Designing an antibody Fv against a bleomycin resistance family protein

The surface this antibody covers, on a bleomycin resistance family protein from Bacteroidaceae, has three parts: a helix bearing charged side chains, strands that mix hydrophobic and polar residues, and a loop with adjacent asparagines. All structures and binding effects described here are predicted by computation, and none is measured.

The target sequence is: MTYQNLTPNLMVADVAKTIEYYEKVLGFETIMSVPCDEKLVFAIVQSNNIMLMFQDEQSLKAEYPQLAECDYKAGLTLYIHVDNILSLYEQLKNQARIVKELHTTFYGSQDFVIEDCNNYILTFSQDK

The starting heavy-chain and light-chain variable domains are: VH: EVKLQQSGAELARPGTSVKLSCKASGYTLTSLYMQWIKQRPGQGLEWIGAVNTYTGHTRFSQKFKGKATLTADKSSSTAYMQLSSLSSEDSAVYFCARYELLDFSSLAFAFGYWGQGTSVTVSA VL: DIVMTQSQKFMSTSIGDRVSITCKASQNVNNFLAWYQQKPGQSPKLLIYSATNRHTGVPDRFIGSESGTDFTLTISNMQSEDLADYFCQQLLHPVKAFGAGTKLELK

In silico complex, binder last:
Amino acid sequence: MTYQNLTPNLMVADVAKTIEYYEKVLGFETIMSVPCDEKLVFAIVQSNNIMLMFQDEQSLKAEYPQLAECDYKAGLTLYIHVDNILSLYEQLKNQARIVKELHTTFYGSQDFVIEDCNNYILTFSQDK
Amino acid sequence: EVKLQQSGAELARPGTSVKLSCKASGYTLTSLYMQWIKQRPGQGLEWIGAVNTYTGHTRFSQKFKGKATLTADKSSSTAYMQLSSLSSEDSAVYFCARYELLDFSSLAFAFGYWGQGTSVTVSA
Amino acid sequence: DIVMTQSQKFMSTSIGDRVSITCKASQNVNNFLAWYQQKPGQSPKLLIYSATNRHTGVPDRFIGSESGTDFTLTISNMQSEDLADYFCQQLLHPVKAFGAGTKLELK
Repeated sequence: MTYQNLTPNLMVADVAKTIEYYEKVLGFETIMSVPCDEKLVFAIVQSNNIMLMFQDEQSLKAEYPQLAECDYKAGLTLYIHVDNILSLYEQLKNQARIVKELHTTFYGSQDFVIEDCNNYILTFSQDK
Repeated sequence: EVKLQQSGAELARPGTSVKLSCKASGYTLTSLYMQWIKQRPGQGLEWIGAVNTYTGHTRFSQKFKGKATLTADKSSSTAYMQLSSLSSEDSAVYFCARYELLDFSSLAFAFGYWGQGTSVTVSA
Repeated sequence: DIVMTQSQKFMSTSIGDRVSITCKASQNVNNFLAWYQQKPGQSPKLLIYSATNRHTGVPDRFIGSESGTDFTLTISNMQSEDLADYFCQQLLHPVKAFGAGTKLELK
């Protein structure tokens, strides 16, 4: 037995606004969505090997009642390896909320950190 | 069942424009992007670009930037492609297509839904 | 933009033969590769997704395989209804490029 893939499913307040942010700011493509009447309740976005799922808070808590008292920002961050971090940082520094500016880690990697439209923390990293 | 219905054949003069439509109906578990593909007679498939019918975001192959304009009307589930400054090289069949989610556990997708094609003929 | 190369534009074959159609990606596409069949006057039809998986209703004789950036569609027992154009397409990179196609012909 081997694990094949991992796809995070993030609880969000507004799926449509989240995919708009991920498309226009982060360059992801929305490959699938599920509408419910007037709004989207689920979506999948993709960039290269990376897929993320977003699910409406009400929908996700109904599916997993164990999440009823969870703060959707608690305890999870995303660490994303990229191939041209300087270009990405220049692109994002005026379009995204920077939490940590571009810096060199003690391992020698270059990192910076943003907060997305749902206050999820995304670290972008490039090794040297 | 997802169905993509394309507008009818177009006859056009060089230097003019045409606007093609593709209306989606049926199942709701589909990609938001409408894809557009060109096929000249006896030739292969060329991906033109796509429009996210919910956000309006577009992407194009480099060859078709400035030639094609992609728009969508969310309320009618219809996507449009306008071809400008028509020449004989624009004479082709144009398809719309959408992703199909083919395997939920692996999140596999491909162009599983295709329209019937719209023929555009550009002649003097 | 990424380029998908199908080196053979035409392939001659006979009923019952094993036929292999190749496609090479100019960049890594992982397994985000689809194969389509198109008959004259028709829309393309999806055959293979994720490089190796048959779409619903596709006969077992259609076999997709991959090695790095090289992809192959094999028809193990060619039938008359398999005479068509075949296209590969990559779905990883933003420009969803097709190969130029391979036409299967008798003889």

Numbering runs sequentially along each chain, without an antibody numbering scheme. Each variant is made from, and compared with, the best design so far, called the template.

1. What happens with aspartate in place of light-chain Asn30? Predicted binding is essentially unchanged. This CDR-L1 asparagine only grazes Asn49 in the target's loop, and the aspartate, similar in shape but negatively charged, makes no lasting contact. There seems to be little to lose, and the starting design remains the template.

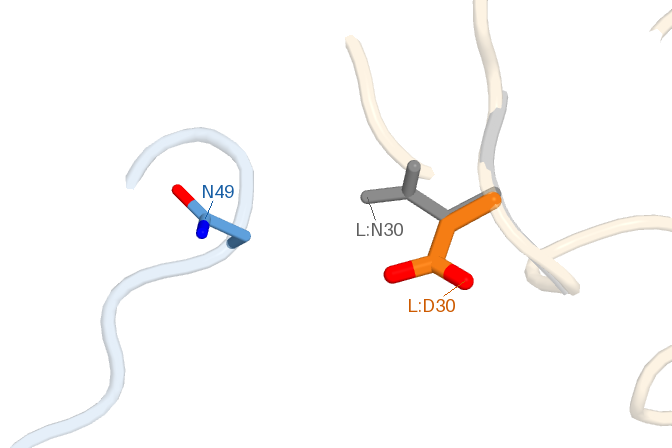
Aspartate (orange) in place of light-chain Asn30 (gray), with target Asn49 (blue). Throughout, dashed lines are the polar contacts of just the one model drawn; some don't hold up in repeat predictions, and the text doesn't count them.

2. How does glutamate fare in place of heavy-chain Phe109? The variant ranks far lower and is dropped. The phenylalanine, in CDR-H3, rests against Ile31 on a target strand. With glutamate, the calculation cannot place the antibody reliably, so the new contacts are unknown. A plausible reading is that a charge is a poor substitute for a ring covering hydrophobic surface.

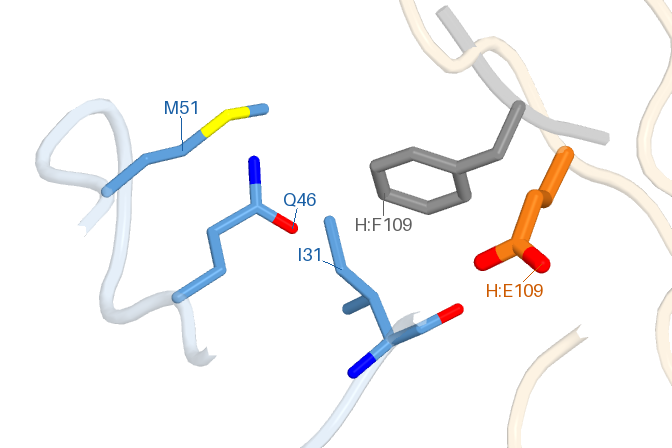
Glutamate in place of heavy-chain Phe109, with target Ile31, Gln46 and Met51.

3. What about aspartate in place of heavy-chain Tyr54, in CDR-H2? Predicted binding is reduced, so the template stands. The tyrosine lies against target Ala16 in the helix and Leu40 on a strand, whereas aspartate holds on to neither. Both partners are nonpolar, and a short, charged side chain probably has little to offer them.

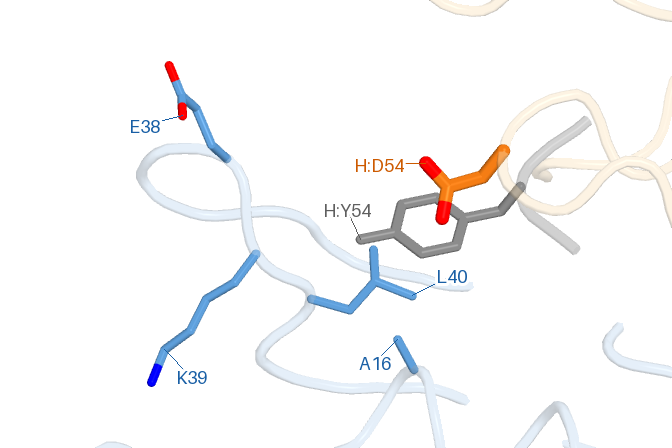
Aspartate in place of heavy-chain Tyr54, with target Ala16, Glu38, Lys39 and Leu40.

4. Where does threonine in place of heavy-chain Phe109 leave the design? It scores far below the template and is discarded. No dependable model of the complex emerges to show what replaces the ring's packing on target Ile31. Threonine is neutral, so charge cannot be the whole story at this position. The loss of a large hydrophobic side chain likely matters too.

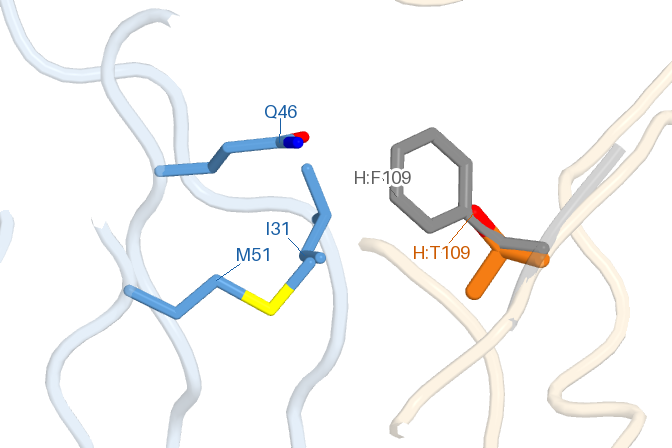
Threonine in place of heavy-chain Phe109, with target Ile31, Gln46 and Met51.

5. What follows from serine in place of heavy-chain Tyr33, in CDR-H1? Predicted binding is improved, and this variant becomes the template. The tyrosine hydrogen-bonds to target Glu23 and packs against Glu29 and Thr30, while serine only brushes the latter pair. Meanwhile heavy-chain Asn52, already a hydrogen-bond partner of target Glu23, now packs against it. Removing the bulky ring may let a neighbor settle closer, repaying the contacts given up.

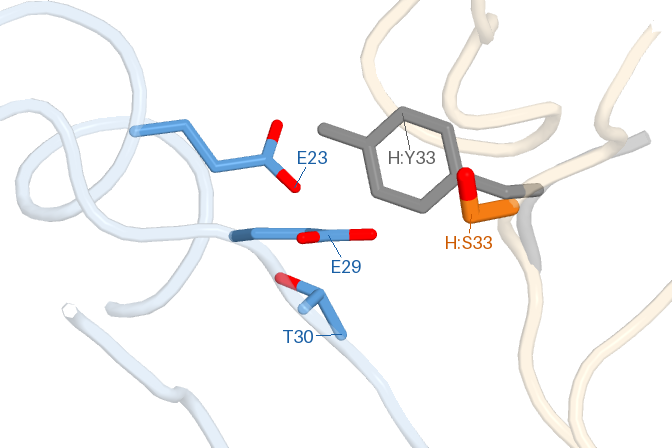
Serine in place of heavy-chain Tyr33, with target Glu23, Glu29 and Thr30.

6. Does isoleucine in place of heavy-chain Thr30 make a difference? It does: the variant ranks lower, and threonine stays. Either residue in this CDR-H1 position forms a backbone-to-backbone hydrogen bond with target Ser33. The loss appears in CDR-H3, where heavy-chain Tyr99 gives up its hydrogen bond and packing with target Glu29. The cost may therefore be indirect, through a shift in how the loops sit.

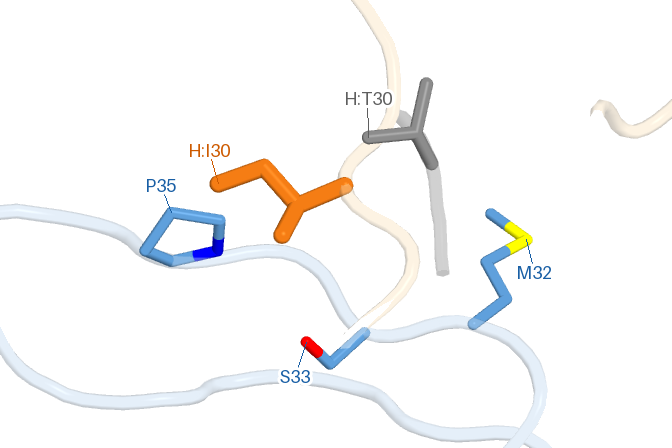
Isoleucine in place of heavy-chain Thr30, with target Met32, Ser33 and Pro35.

7. And isoleucine in place of heavy-chain Thr28, in the same loop? This one ranks about level with the template and is not adopted. Threonine skims target Ser33 and Pro35, and isoleucine skims only Ser33. Extra hydrophobic bulk presumably earns little at the rim, where it has so little to lean on.

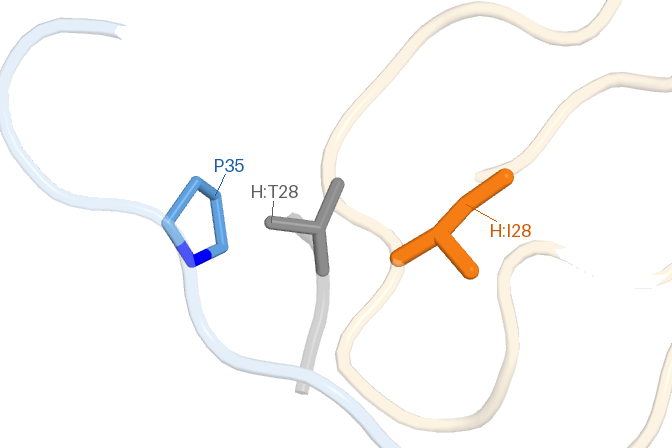
Isoleucine in place of heavy-chain Thr28, with target Pro35.

8. What does glutamate do in place of heavy-chain Leu32? It leaves predicted binding about unchanged, and the template keeps leucine. The CDR-H1 leucine packs against target Ser33, and glutamate preserves that contact while adding a hydrogen bond to the same residue. The bond may merely offset the cost of drawing a carboxylate partly out of water.

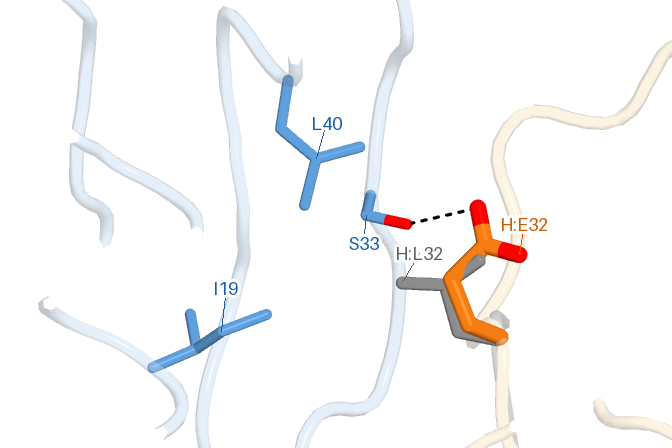
Glutamate in place of heavy-chain Leu32, with target Ile19, Ser33 and Leu40.

9. How is glutamine received in place of heavy-chain Arg59? It is disfavored by the calculation and left behind. In this template the CDR-H2 arginine makes only glancing contact with target Glu29, as does glutamine, so direct contacts do not explain the result. Arginine does form a salt bridge with that glutamate in the starting design, which suggests that its positive charge is useful here.

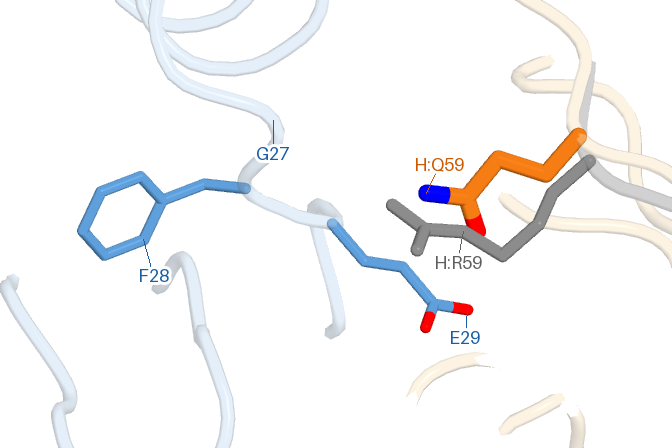
Glutamine in place of heavy-chain Arg59, with target Gly27, Phe28 and Glu29.

10. What comes of leucine in place of heavy-chain Tyr54 together with tyrosine in place of heavy-chain His57? The pair scores above the template, and both CDR-H2 mutations are carried forward. Leucine keeps the nonpolar packing on target Ala16 and Leu40 that aspartate loses. Histidine lies against target Glu23, and the larger tyrosine extends along the helix to Lys24 as well. Elsewhere, heavy-chain Leu29 gains packing on target Met32, and heavy-chain Ser31 a hydrogen bond to the backbone of target Thr30. Because the mutations arrive together, neither can be credited alone.

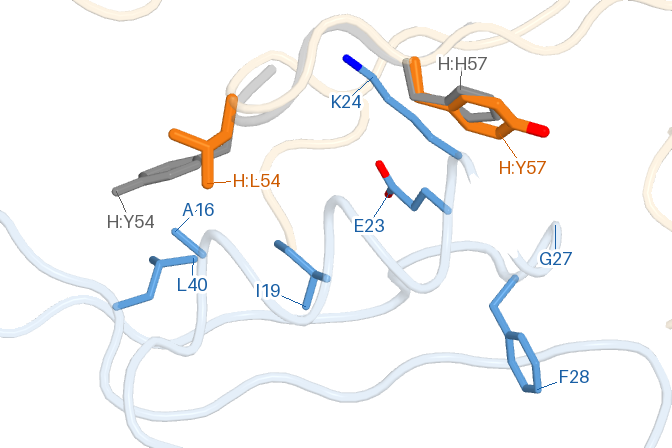
Leucine and tyrosine in place of heavy-chain Tyr54 and His57, with target residues including Ala16, Glu23, Lys24 and Leu40.

11. What is the effect of glutamine in place of heavy-chain Leu32? Predicted binding is greatly reduced, and the mutation is rejected. Leucine, in this template, lightly touches target Ser33, whereas glutamine packs on target Met32, which heavy-chain Leu29 no longer contacts. Heavy-chain Ser31 trades its hydrogen bonds to the target backbone at Thr30 and Ile31 for backbone pairing with Ser33. Heavy-chain Asn52 and Phe104 gain contacts with target Thr30 and Ile44, respectively. CDR-H1 may be slipping into a poorer position along the strand. Polarity alone is an unlikely cause, since glutamate is tolerated here in an earlier template.

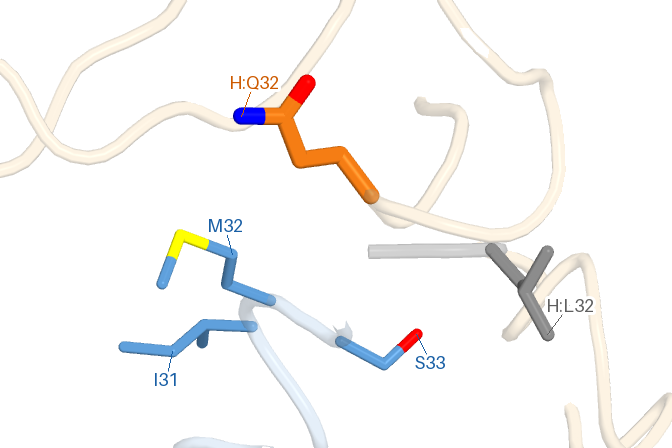
Glutamine in place of heavy-chain Leu32, with target Ile31, Met32 and Ser33.

12. Does asparagine in place of light-chain Pro94 alter the ranking? Hardly: the variant scores alongside the template, which is retained. Neither residue at this CDR-L3 position holds a steady contact with the target. Heavy-chain Leu29 and Thr55 lose their packing on target Met32 and Ile19, respectively, at no evident cost.

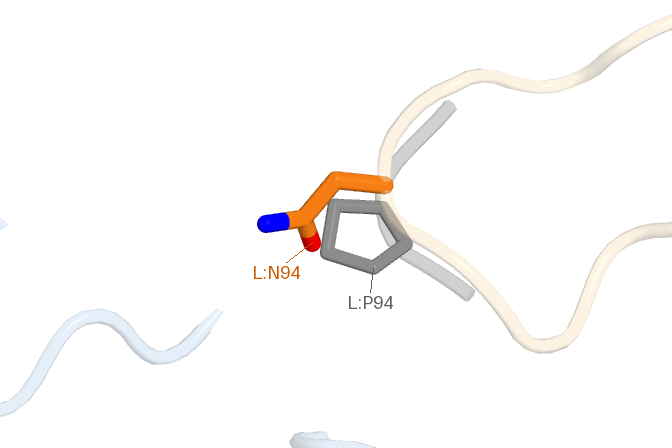
Asparagine in place of light-chain Pro94, with no target residue near enough to be drawn.

13. How about asparagine in place of light-chain Leu92, also in CDR-L3? The variant ranks higher and takes over as the template. Leucine packs against target Asn48 and hydrogen-bonds through its backbone to target Gln46. Asparagine keeps the packing, adds backbone hydrogen bonds with target Asn48, and bonds through its side chain to both Asn48 and Asn49. An amide can donate and accept hydrogen bonds, which probably suits this amide-rich loop. The backbone of light-chain Leu91 picks up target Gln46, and heavy-chain Leu32 settles against target Ser33, although heavy-chain Ser31 loses its hold on target Thr30 and Ile31.

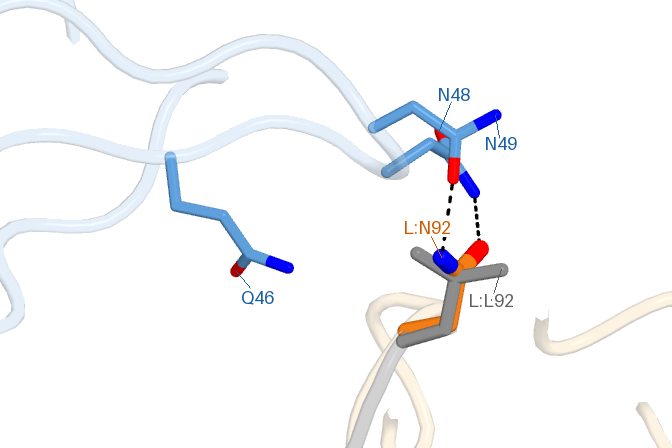
Asparagine in place of light-chain Leu92, with target Gln46, Asn48 and Asn49.

14. What changes with phenylalanine in place of heavy-chain Tyr57? Predicted binding stays much the same, and tyrosine is kept. Both rings lie against target Glu23 and Lys24. As they differ only by a hydroxyl group, the ring appears to supply whatever this position contributes.

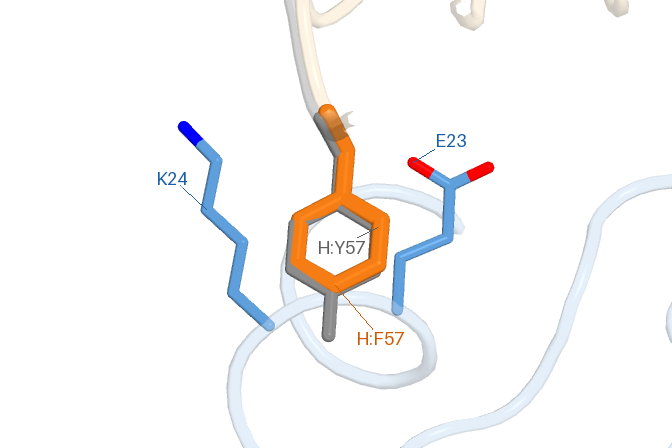
Phenylalanine in place of heavy-chain Tyr57, with target Glu23 and Lys24.

15. How does the design respond to alanine in place of heavy-chain Thr53 plus phenylalanine in place of heavy-chain Leu101? It ranks about the same, and neither mutation is kept. Position 53, in CDR-H2, has no stable target contact before or after. In CDR-H3, leucine packs on target Met32, and phenylalanine reaches Ile44 too. Heavy-chain Leu32 and Thr55 gain contacts with target Thr30 and Lys24, respectively, as does light-chain Phe32 with target Met51. The added contacts do not explain the level result.

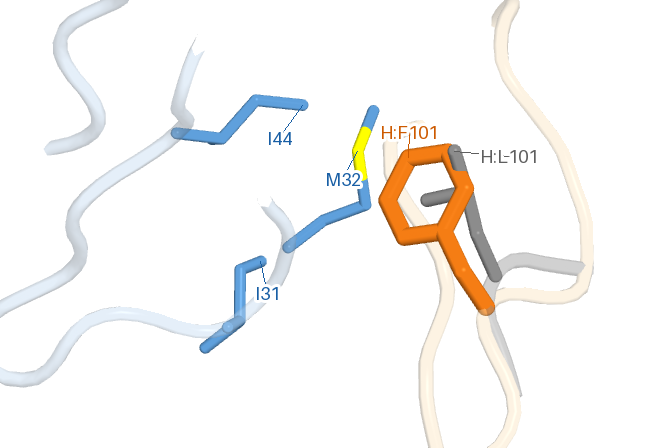
Phenylalanine in place of heavy-chain Leu101, with target Ile31, Met32 and Ile44.

16. What of asparagine in place of both heavy-chain Leu29 and light-chain Pro94? The calculation has no clear preference, so the template holds. In CDR-H1, packing on target Met32 gives way to a faint touch on Ser33, while the new light-chain asparagine just reaches target Gly27, where proline has no steady partner. Light-chain Asn30 loses its hydrogen bond to target Asn49, and light-chain Asn92 some of its bonding to target Asn48. These contacts may be dispensable, or the mutations may offset each other.

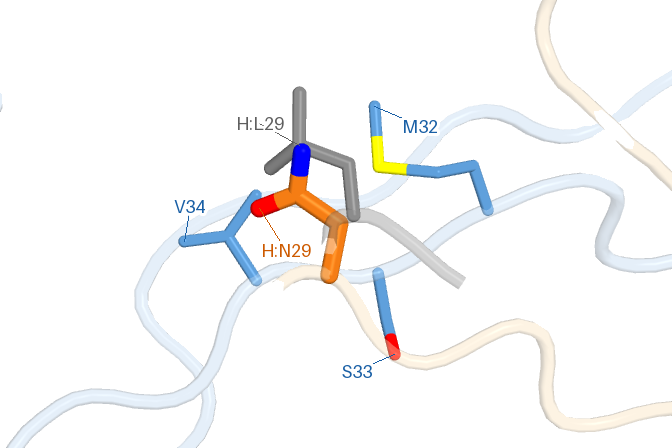
Asparagine in place of heavy-chain Leu29, with target Met32, Ser33 and Val34.

17. What does glutamine bring in place of heavy-chain Phe109? It is strongly disfavored by the calculation, and phenylalanine stays. Here the ring nestles against target Ile31, Gln46 and Met51. Glutamine retains only Ile31, adding a hydrogen bond to its backbone. Heavy-chain Tyr99 loses its packing on target Glu29 and Ile31, and heavy-chain Leu107 on target Thr7, although heavy-chain Ser31 recovers its contacts with target Thr30 and Ile31. Taken with glutamate and threonine, this suggests that the ring is a hydrophobic anchor that also steadies its CDR-H3 neighbors.

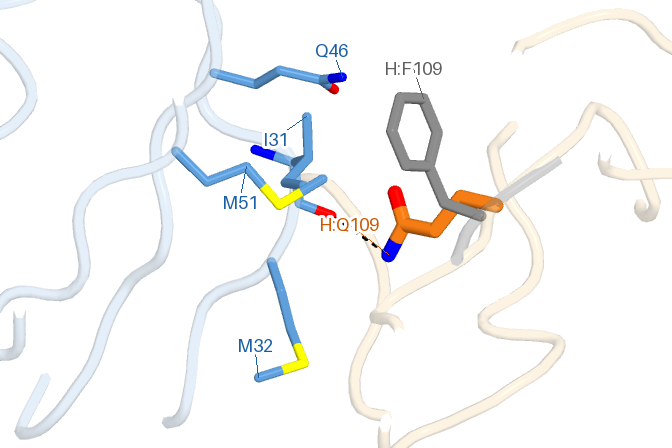
Glutamine in place of heavy-chain Phe109, with target Ile31, Met32, Gln46 and Met51.

The best design overall is variant 13. It carries serine in place of heavy-chain Tyr33, leucine in place of heavy-chain Tyr54, tyrosine in place of heavy-chain His57 and asparagine in place of light-chain Leu92. It ranks far higher than the starting design, and its interface is predicted with confidence.

Its sequence is: VH: EVKLQQSGAELARPGTSVKLSCKASGYTLTSLSMQWIKQRPGQGLEWIGAVNTLTGYTRFSQKFKGKATLTADKSSSTAYMQLSSLSSEDSAVYFCARYELLDFSSLAFAFGYWGQGTSVTVSA VL: DIVMTQSQKFMSTSIGDRVSITCKASQNVNNFLAWYQQKPGQSPKLLIYSATNRHTGVPDRFIGSESGTDFTLTISNMQSEDLADYFCQQLNHPVKAFGAGTKLELK

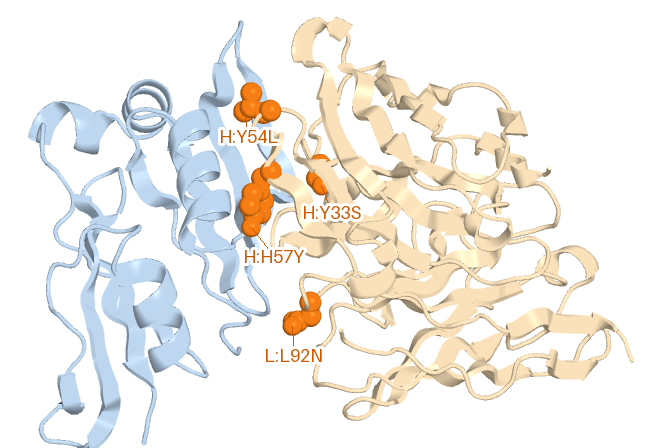
The whole final complex, with the target pale blue, the antibody pale orange and the side chains that differ from the start as orange spheres.

What, then, does this target want from a binder? Over the strands, the predictions favor large hydrophobic side chains, above all heavy-chain Phe109 against target Ile31, Gln46 and Met51. Heavy-chain Leu101, Phe104 and Leu107 extend that cover across target Met32, Phe42, Ile44 and Met53, while the backbone of heavy-chain Thr30 pairs with target Ser33.

Around the helix, they favor a small residue at heavy-chain 33, nonpolar packing at heavy-chain 54 and, alongside leucine there, tyrosine or phenylalanine at heavy-chain 57. The target's acids take polar or positive partners: heavy-chain Asn52 and Thr55 for target Glu23, and heavy-chain Arg59, heavy-chain Tyr99 and light-chain Lys96 for target Glu29. Facing target Asn48 and Asn49, a hydrogen-bonding asparagine is favored at light-chain 92.

The calculation argues against polar or charged replacements for heavy-chain Phe109, and against aspartate at heavy-chain 54, isoleucine at heavy-chain 30 and glutamine at heavy-chain 32 or 59. Extra contacts alone do not reliably improve predicted binding. The favored designs keep the hydrophobic strands covered and meet the polar surface around them with matching chemistry.